The target is a bacterial protein containing a surface antigen domain, and the sequence used here may cover only one domain of it. The site spans a helical face and nearby strand and loop residues. The binder is a nanobody of 123 residues, with three binding loops called CDR1, CDR2 and CDR3.

Target sequence: MMNDYDRKQQENAVFFALNNLKTGQLTRWYNGNTGARGTVKVSMSYPQGSGYCRVLMSQIYYNNKKRDFSETACINSIDNTWRFVR

Starting nanobody: QVQLQESGGGLVQAGGSLRLSCAASERTSSFYAVGWFRQAPGREREFLAQINWDLGSTYYAESVKDRTTISRDNAKNTVYLEMNNLNADDTGIYFCAALSKSRRYARGQWKYWGQGTQVTVSS

The two are predicted to dock like this:
Amino acid sequence: MMNDYDRKQQENAVFFALNNLKTGQLTRWYNGNTGARGTVKVSMSYPQGSGYCRVLMSQIYYNNKKRDFSETACINSIDNTWRFVR
Amino acid sequence: QVQLQESGGGLVQAGGSLRLSCAASERTSSFYAVGWFRQAPGREREFLAQINWDLGSTYYAESVKDRTTISRDNAKNTVYLEMNNLNADDTGIYFCAALSKSRRYARGQWKYWGQGTQVTVSS
Repeated sequence: MMNDYDRKQQENAVFFALNNLKTGQLTRWYNGNTGARGTVKVSMSYPQGSGYCRVLMSQIYYNNKKRDFSETACINSIDNTWRFVR
Repeated sequence: QVQLQESGGGLVQAGGSLRLSCAASERTSSFYAVGWFRQAPGREREFLAQINWDLGSTYYAESVKDRTTISRDNAKNTVYLEMNNLNADDTGIYFCAALSKSRRYARGQWKYWGQGTQVTVSS
């Protein structure tokens, strides 16, 4: 399991991507103390209800392990809050 | 209510530098992040830089990353944008904005915006 610092690095990269990146763009983070690193890419954006959703693809490397996973987050015009689906 | 006020704009010579300030009416530690944007006439608002409060992580638009620095002064509730080697394409209105803290899974989009400060780059 990643330490709290690196988990926060990944969380910050996710929200940076959701708020600022265009579809197809990515952001990276790296911790020189642990060697952990991650990449978050916005792979898709599509309309949903009063707002839209974005699909993120993440790759995380730590402790000689690689994890790949996707997440979907949606935002609406009412509360301007990202909500992750499942 | 949260208010953001930009200052430090004005006329700058090409090749010069700017340093903008964003003062907040509340402690900036109550935000998740503060960012800087700009808008040139006839163009869409463009993201420049962001600083997160928890780890102090900084993020920059690719087009300006080599000559731009975002920083903060917690004692003054102020976030700064420095940009070097200015050219005419840097002319525009510069805005600071804030993302509020949100509970689990949710950060919200840029909720609070300043009124902007004009930067004009002359040759």

All structures and binding outcomes described here are computed, not measured. Residues are numbered sequentially along each chain, without an antibody numbering scheme. Each trial edits the best design so far and is judged against it.

## Trial 1: D54N

This CDR2 edit replaces aspartate with its neutral amide. What D54 touches is unknown, because the starting design cannot be placed reliably on the target. The edit is predicted to be harmful and is dropped. The placement remains uncertain, so no contact explains the result.

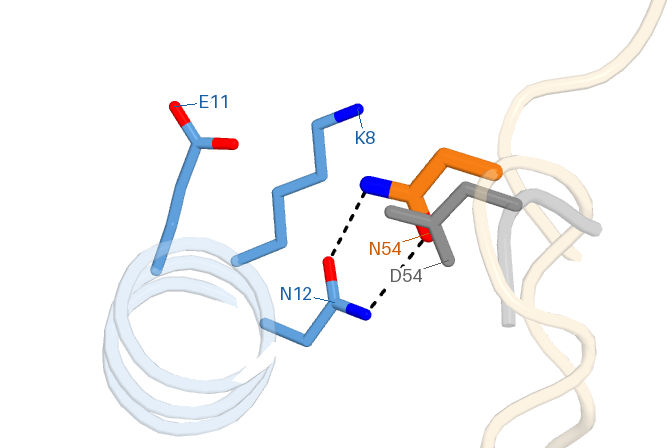
D54N beside target K8, E11 and N12, with the old side chain gray, the new one orange and target residues blue. Each close-up shows one of several predicted models, with close polar atoms joined by dashes; the description keeps to bonds found in a majority of the models.

## Trial 2: L55F

An aromatic ring replaces a CDR2 leucine whose partners are likewise unknown. This is predicted to be harmful, and leucine stays. There is still no dependable structure to suggest why.

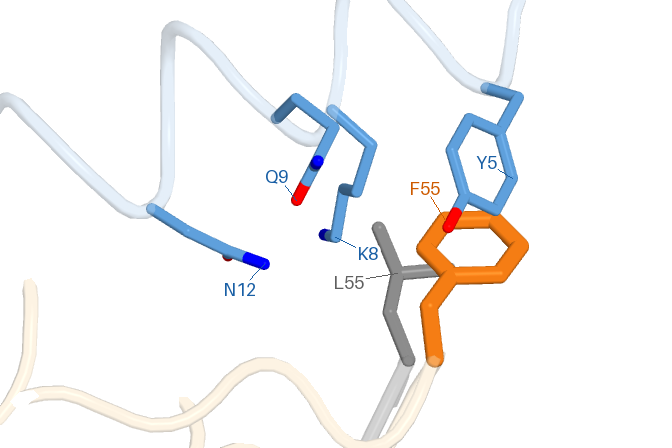
L55F with target Y5, K8, Q9 and N12.

## Trial 3: N52H and Y59F

These edits add an imidazole ring and remove a hydroxyl at two CDR2 positions with no established contacts. Predicted to be harmful together, both are discarded. The pose stays unresolved, and their effects cannot be separated.

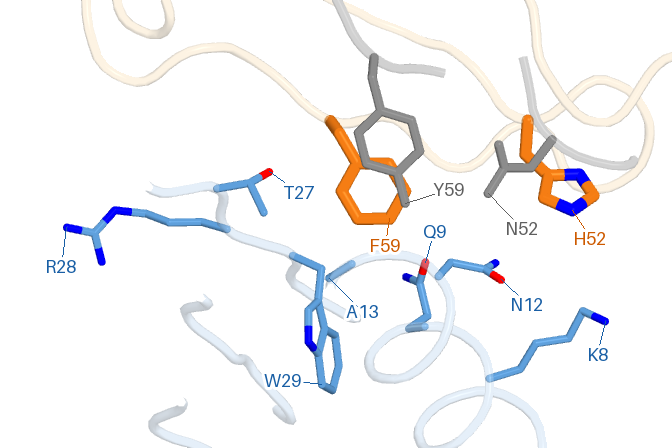
N52H and Y59F near target Q9, N12, A13 and T27.

## Trial 4: Q109T

In CDR3, a glutamine with unknown contacts becomes the shorter, branched threonine. The edit is predicted to be helpful and is kept. The nanobody now takes a credible pose, in which T109 hydrogen-bonds to target N19, rests against target I75 and pairs its backbone with that of target N80. Threonine probably suits this spot by offering both a hydroxyl and a methyl group close to the main chain.

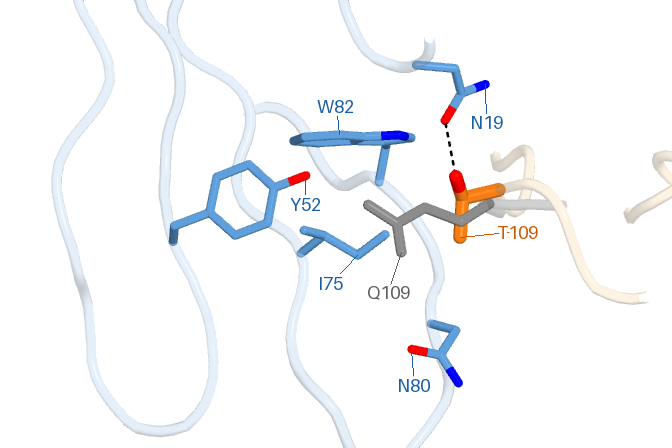
Q109T with target N19, I75, N80 and W82.

## Trial 5: R107V

R107 in CDR3 lies against target E11 and F15, forms a salt bridge with E11 and shares a backbone hydrogen bond with target W82. Valine is predicted to be helpful here and is carried forward. It gives up E11 but keeps the other interactions, while binder Y59 gains packing and a hydrogen bond with target A13. A compact nonpolar group beside F15 appears to be worth more than the salt bridge.

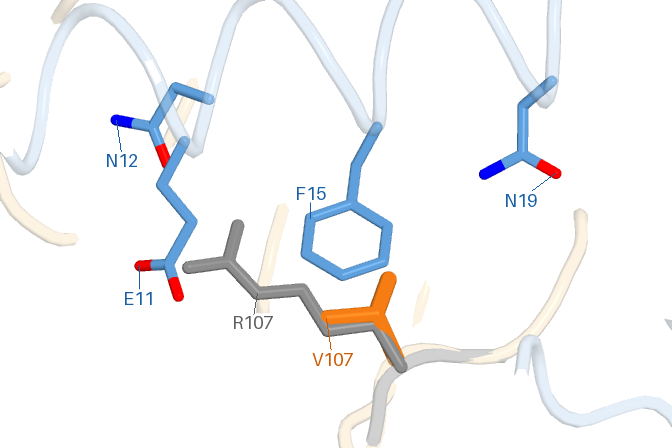
R107V with target E11, N12, F15 and N19.

## Trial 6: V107I and W110F

In CDR3, V107 touches target F15 and bonds to the backbone of target W82, while W110 packs against and hydrogen-bonds to target N20. Enlarging the first and shrinking the second is predicted to be harmful, so neither edit is kept. The pose becomes uncertain again. Phenylalanine lacks tryptophan's hydrogen-bond donor, and isoleucine might crowd F15, but either edit could be responsible.

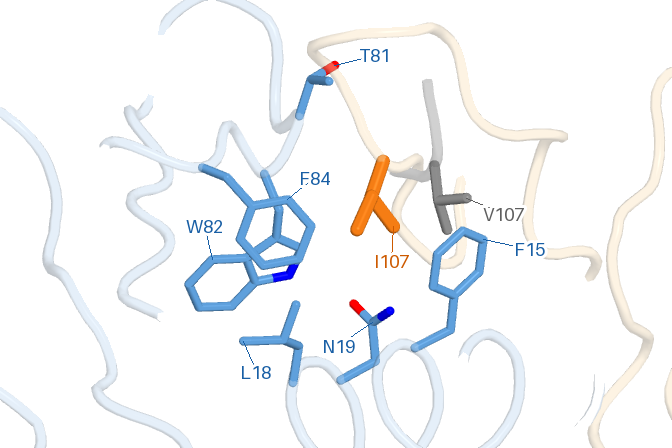
V107I near target F15, L18, N19 and W82.

## Trial 7: N52D

Binder N52 touches and hydrogen-bonds to target N12, and aspartate keeps its shape while adding a negative charge. The change is predicted to be harmful and is set aside. D52 retains both interactions, and binder Q50 gains target F16, but Y59 loses its bond to target A13 and T109 leaves target I75. Holding a charge against a neutral partner may be costly.

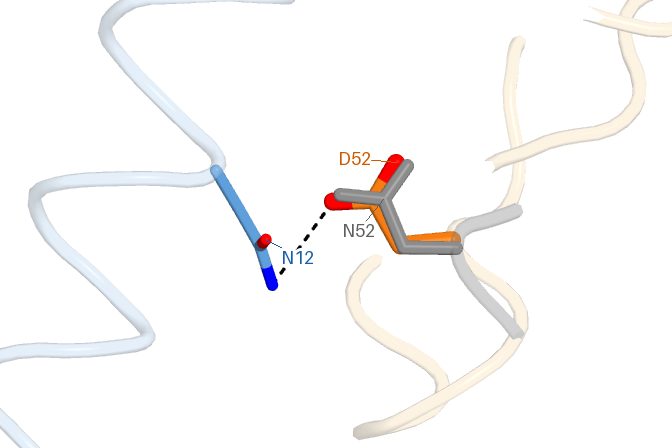
N52D beside target N12.

## Trial 8: Y59W

Y59 in CDR2 covers target N12, A13 and F16 and hydrogen-bonds to the A13 backbone. The larger tryptophan is predicted to be helpful and joins the best design so far. It covers the same residues without that bond. Elsewhere, binder S57, S102 and V107 gain contacts with target Q9, F15 and W82 respectively, although T109 loses target I75. The broader ring plausibly fits this helical face better.

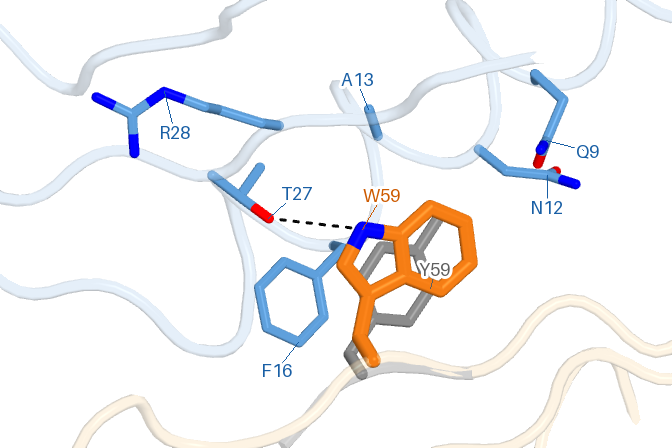
Y59W with target N12, A13, F16 and T27.

## Trial 9: S102R

S102 in CDR3 sits against target F15. Replacing it with a long, positive arginine is predicted to be harmful, and serine remains. R102 reaches target T81 instead, and binder T109 loses its bond to the backbone of target N80. These losses may outweigh the restored contacts of N52 with target N12 and T109 with target I75.

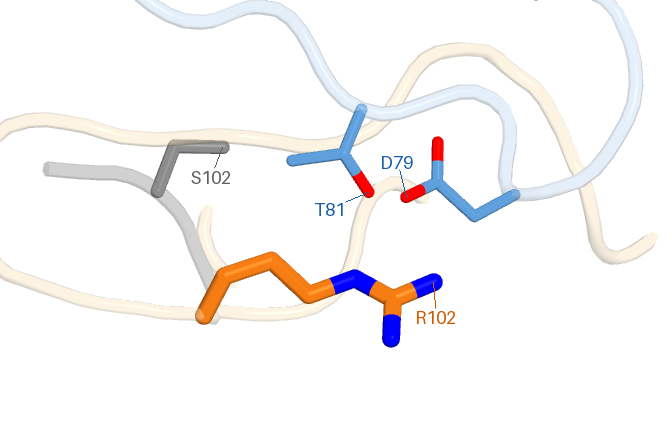
S102R near target D79 and T81, with the old binder laid onto the new pose.

## Trial 10: N52E, D54E and L55F

All three CDR2 side chains grow. Beforehand, N52 grazes target N12, D54 forms a salt bridge with target K8 and a hydrogen bond with N12, and L55 lies across target Y5, K8 and Q9. The combination is predicted to be harmful and is dropped. E52 touches K8 and N12, and E54 keeps the salt bridge, but E54 loses N12 and F55 loses Q9. The loop may fit the helix less well, though no single edit can be blamed.

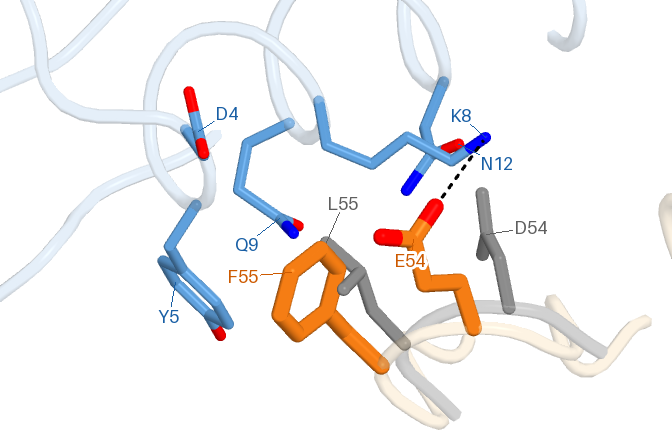
L55F and D54E with target Y5, K8, Q9 and N12.

## Trial 11: D54Y

Tyrosine replaces the binder aspartate that engages target K8 and N12. This edit is predicted to be very harmful and is not retained. No reliable pose remains. A bulky ring probably cannot be accommodated where a short polar side chain meets the helix.

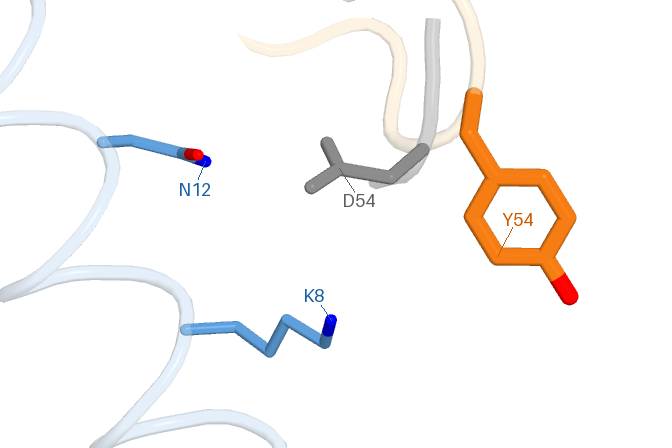
D54Y beside target K8 and N12.

## Trial 12: N52F, L55I and Y105G

Binder N52 only brushes target N12, L55 contacts target Y5, K8 and Q9, and Y105 in CDR3 skims target W82 and R83. Together the edits are predicted to be helpful, and all three are kept. F52 lies against target N12 and F16, I55 preserves leucine's partners, and G105 makes no lasting contact. Binder A106 also meets target T81. The added aromatic packing is a plausible contributor, but this trial does not isolate it.

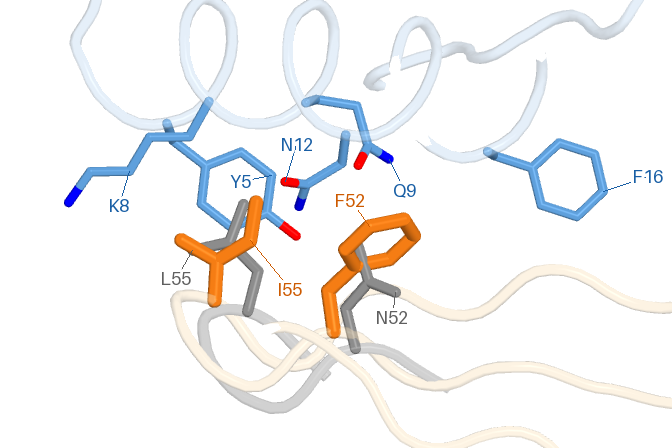
L55I and N52F with target Y5, K8, Q9, N12 and F16.

## Trial 13: Y32E, D54E and T109S

Y32 in CDR1 touches target F15 and, like binder D54, hydrogen-bonds to target N12. T109 contacts target I75 and the backbone of target N80. The set is predicted to be strongly harmful and is discarded. Both glutamates form salt bridges with target K8, but neither bonds to N12, and E32 lies near the negative target E11. S109 holds N80 but loses I75. Repulsion, lost hydrogen bonds and reduced packing could all contribute.

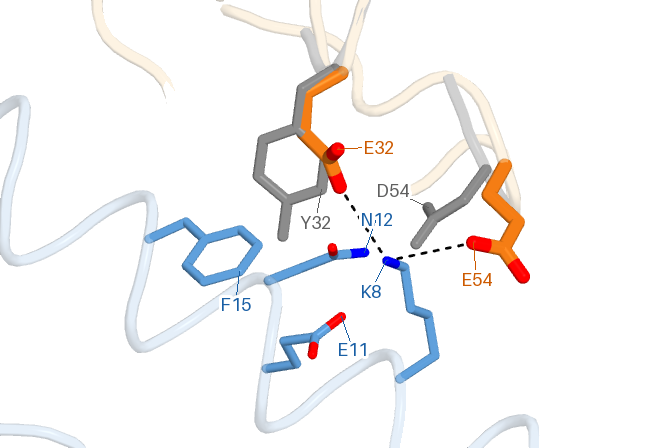
Y32E and D54E with target K8, E11, N12 and F15.

## Trial 14: S102R

Arginine is tried at binder position 102 when the serine there no longer has a steady target partner. It is predicted to be harmful here too and is dropped. R102 hydrogen-bonds to target T81 and the backbone of target D79, while binder A106 loses T81. The contacts do not clearly explain the result, although immobilizing a flexible side chain may carry a cost.

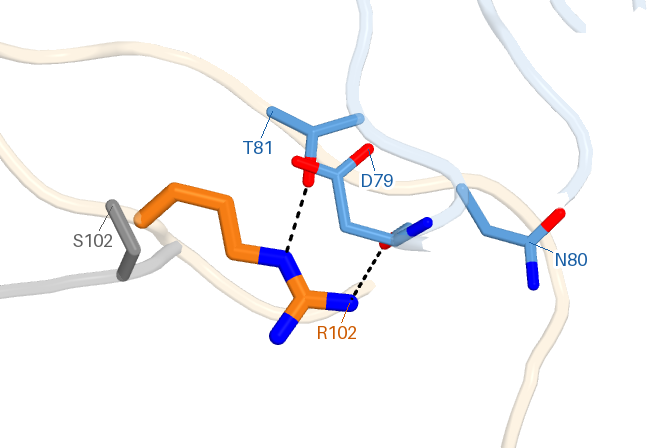
S102R with target D79, N80 and T81.

## Trial 15: S57N, W59Y and K101P

In CDR2, S57 hydrogen-bonds to target Q9 and N12, while W59 covers target N12, A13 and F16 and now bonds to target T27. K101 in CDR3 just reaches target E11. These edits are predicted to be very harmful, and none is kept. N57 loses Q9, Y59 loses N12 and the T27 bond, and P101 has no stable contact. A poorer CDR2 fit may be responsible, as may proline's constraint on CDR3.

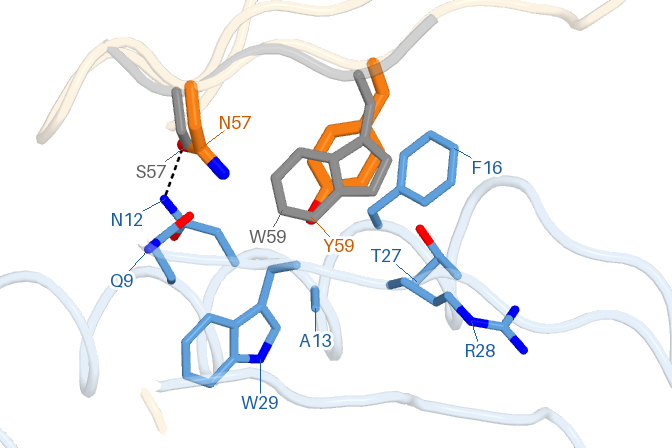
W59Y and S57N with target Q9, N12, A13, F16 and T27.

## Trial 16: Y32R, A106N and G108I

Binder Y32 engages target N12 and F15. In CDR3, A106 touches target T81, and the G108 backbone bonds to target N19. Predicted to be harmful, the three edits are left behind. R32 keeps tyrosine's partners and adds a salt bridge with target E11, while N106 and I108 both touch T81. However, position 108 loses its N19 bond, and binder Q50 and W110 lose theirs to target N20. Bulk in place of glycine may shift the loop.

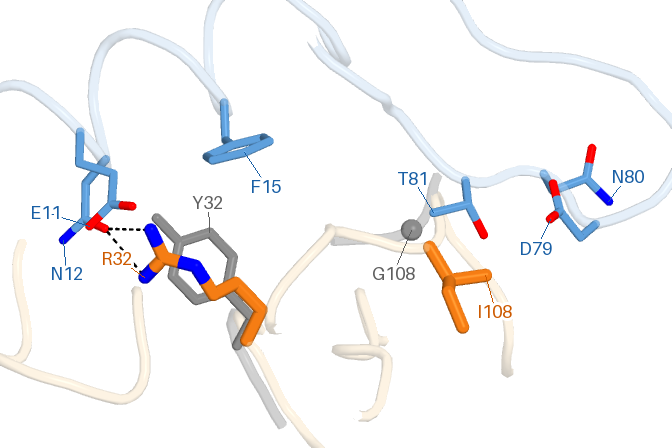
Y32R and G108I with target E11, N12, F15 and T81.

## Trial 17: V34I and W59Y

V34 in CDR1 has no regular target contact, whereas W59 spans target N12, A13, F16 and T27. The pair of edits is predicted to be harmful and is dropped. I34 gains no partner. Y59 bonds to the A13 backbone and touches F16 and T27, but no longer covers N12 or A13. This agrees with the earlier preference for tryptophan, although V34I may contribute.

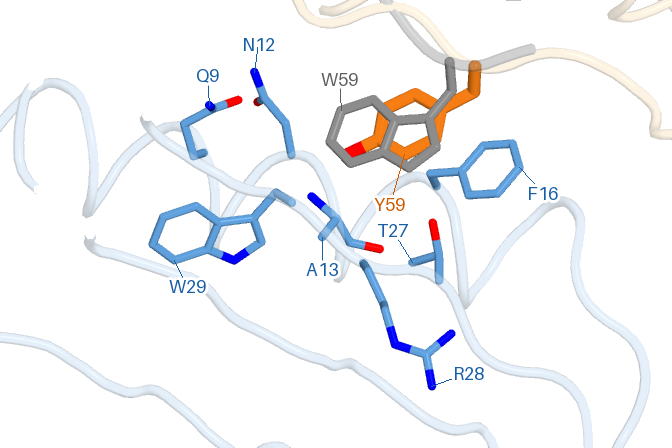
W59Y with target N12, A13, F16 and T27.

## Trial 18: F52L

Binder F52 rests on target N12 and F16, and leucine keeps the position nonpolar while removing the ring. The edit is predicted to be strongly harmful, so phenylalanine stays. L52 reaches only N12. Binder D54 also loses its N12 bond, and I55 loses target Y5 and K8. The ring therefore seems both to engage F16 and to position its CDR2 neighbors.

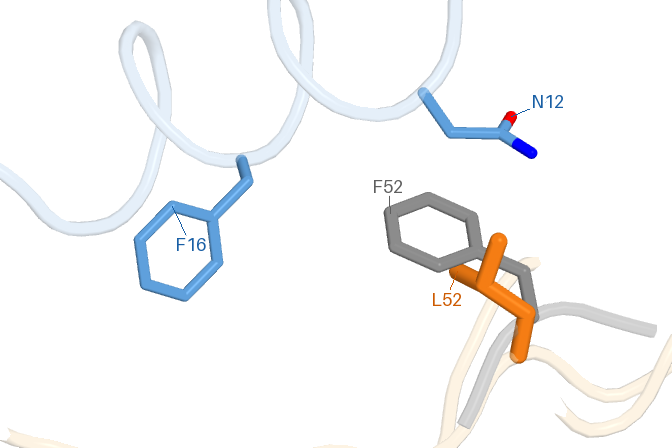
F52L beside target N12 and F16.

## Trial 19: D54N and L99I

Binder D54 hydrogen-bonds to target N12, and L99 in CDR3 touches target N19. The two conservative edits are predicted to be helpful and are kept. Both contacts persist, and binder Q50 gains packing against target F16. D54 had already lost its salt bridge with target K8, so its charge may be dispensable. D54N alone was predicted to be harmful in the starting design, so the gain could reflect its new surroundings, L99I or both.

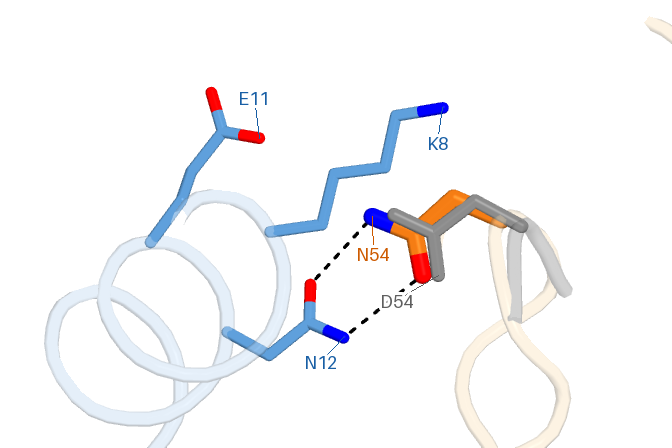
D54N with target K8, E11 and N12.

## The resulting design

The overall best design carries N52F, D54N, L55I, Y59W, L99I, Y105G, R107V and Q109T. It is predicted to be far better than the starting nanobody, and its interface is modelled with confidence.

Final nanobody: QVQLQESGGGLVQAGGSLRLSCAASERTSSFYAVGWFRQAPGREREFLAQIFWNIGSTWYAESVKDRTTISRDNAKNTVYLEMNNLNADDTGIYFCAAISKSRRGAVGTWKYWGQGTQVTVSS

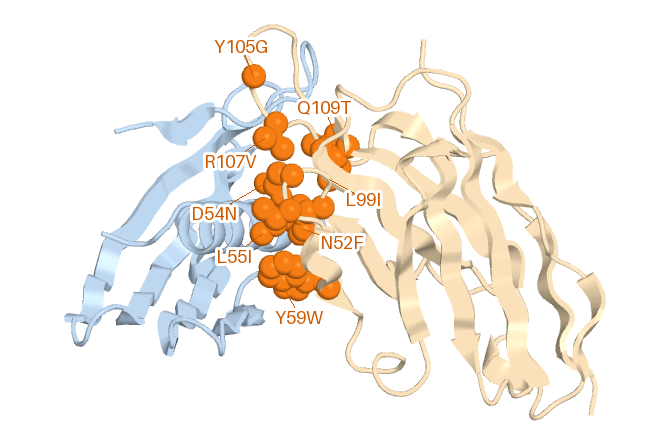
The whole final complex, with the target pale blue, the binder pale orange and side chains that differ from the start as orange spheres.

## What the target wants

The predictions favor aromatic coverage of target N12, A13 and F16, with phenylalanine at binder position 52 and tryptophan at 59. Single edits support both choices. Binder framework residue F47 adds packing against target F16 and N20, and the aliphatic I55 covers target Y5, K8 and Q9. Neutral hydrogen-bonding groups surround this patch: binder Y32, N54 and S57 converge on target N12, while Q50 and W110 meet target N20.

In CDR3, the predictions favor compact residues. Valine at 107 and threonine at 109 lie against target F15 and I75 while their backbones pair with target W82 and N80. Binder A106 touches target T81, and I99 and the G108 backbone engage target N19, though these three positions are only edited in combinations.

The predictions disfavor a negative charge or loss of the ring at binder position 52, a bulky ring at 54, and arginine at 102 or 107. Combinations that add salt bridges to target K8 or E11 while giving up existing hydrogen bonds also fare poorly. Close packing and neutral hydrogen bonds are expected to serve a binder better here than added charge.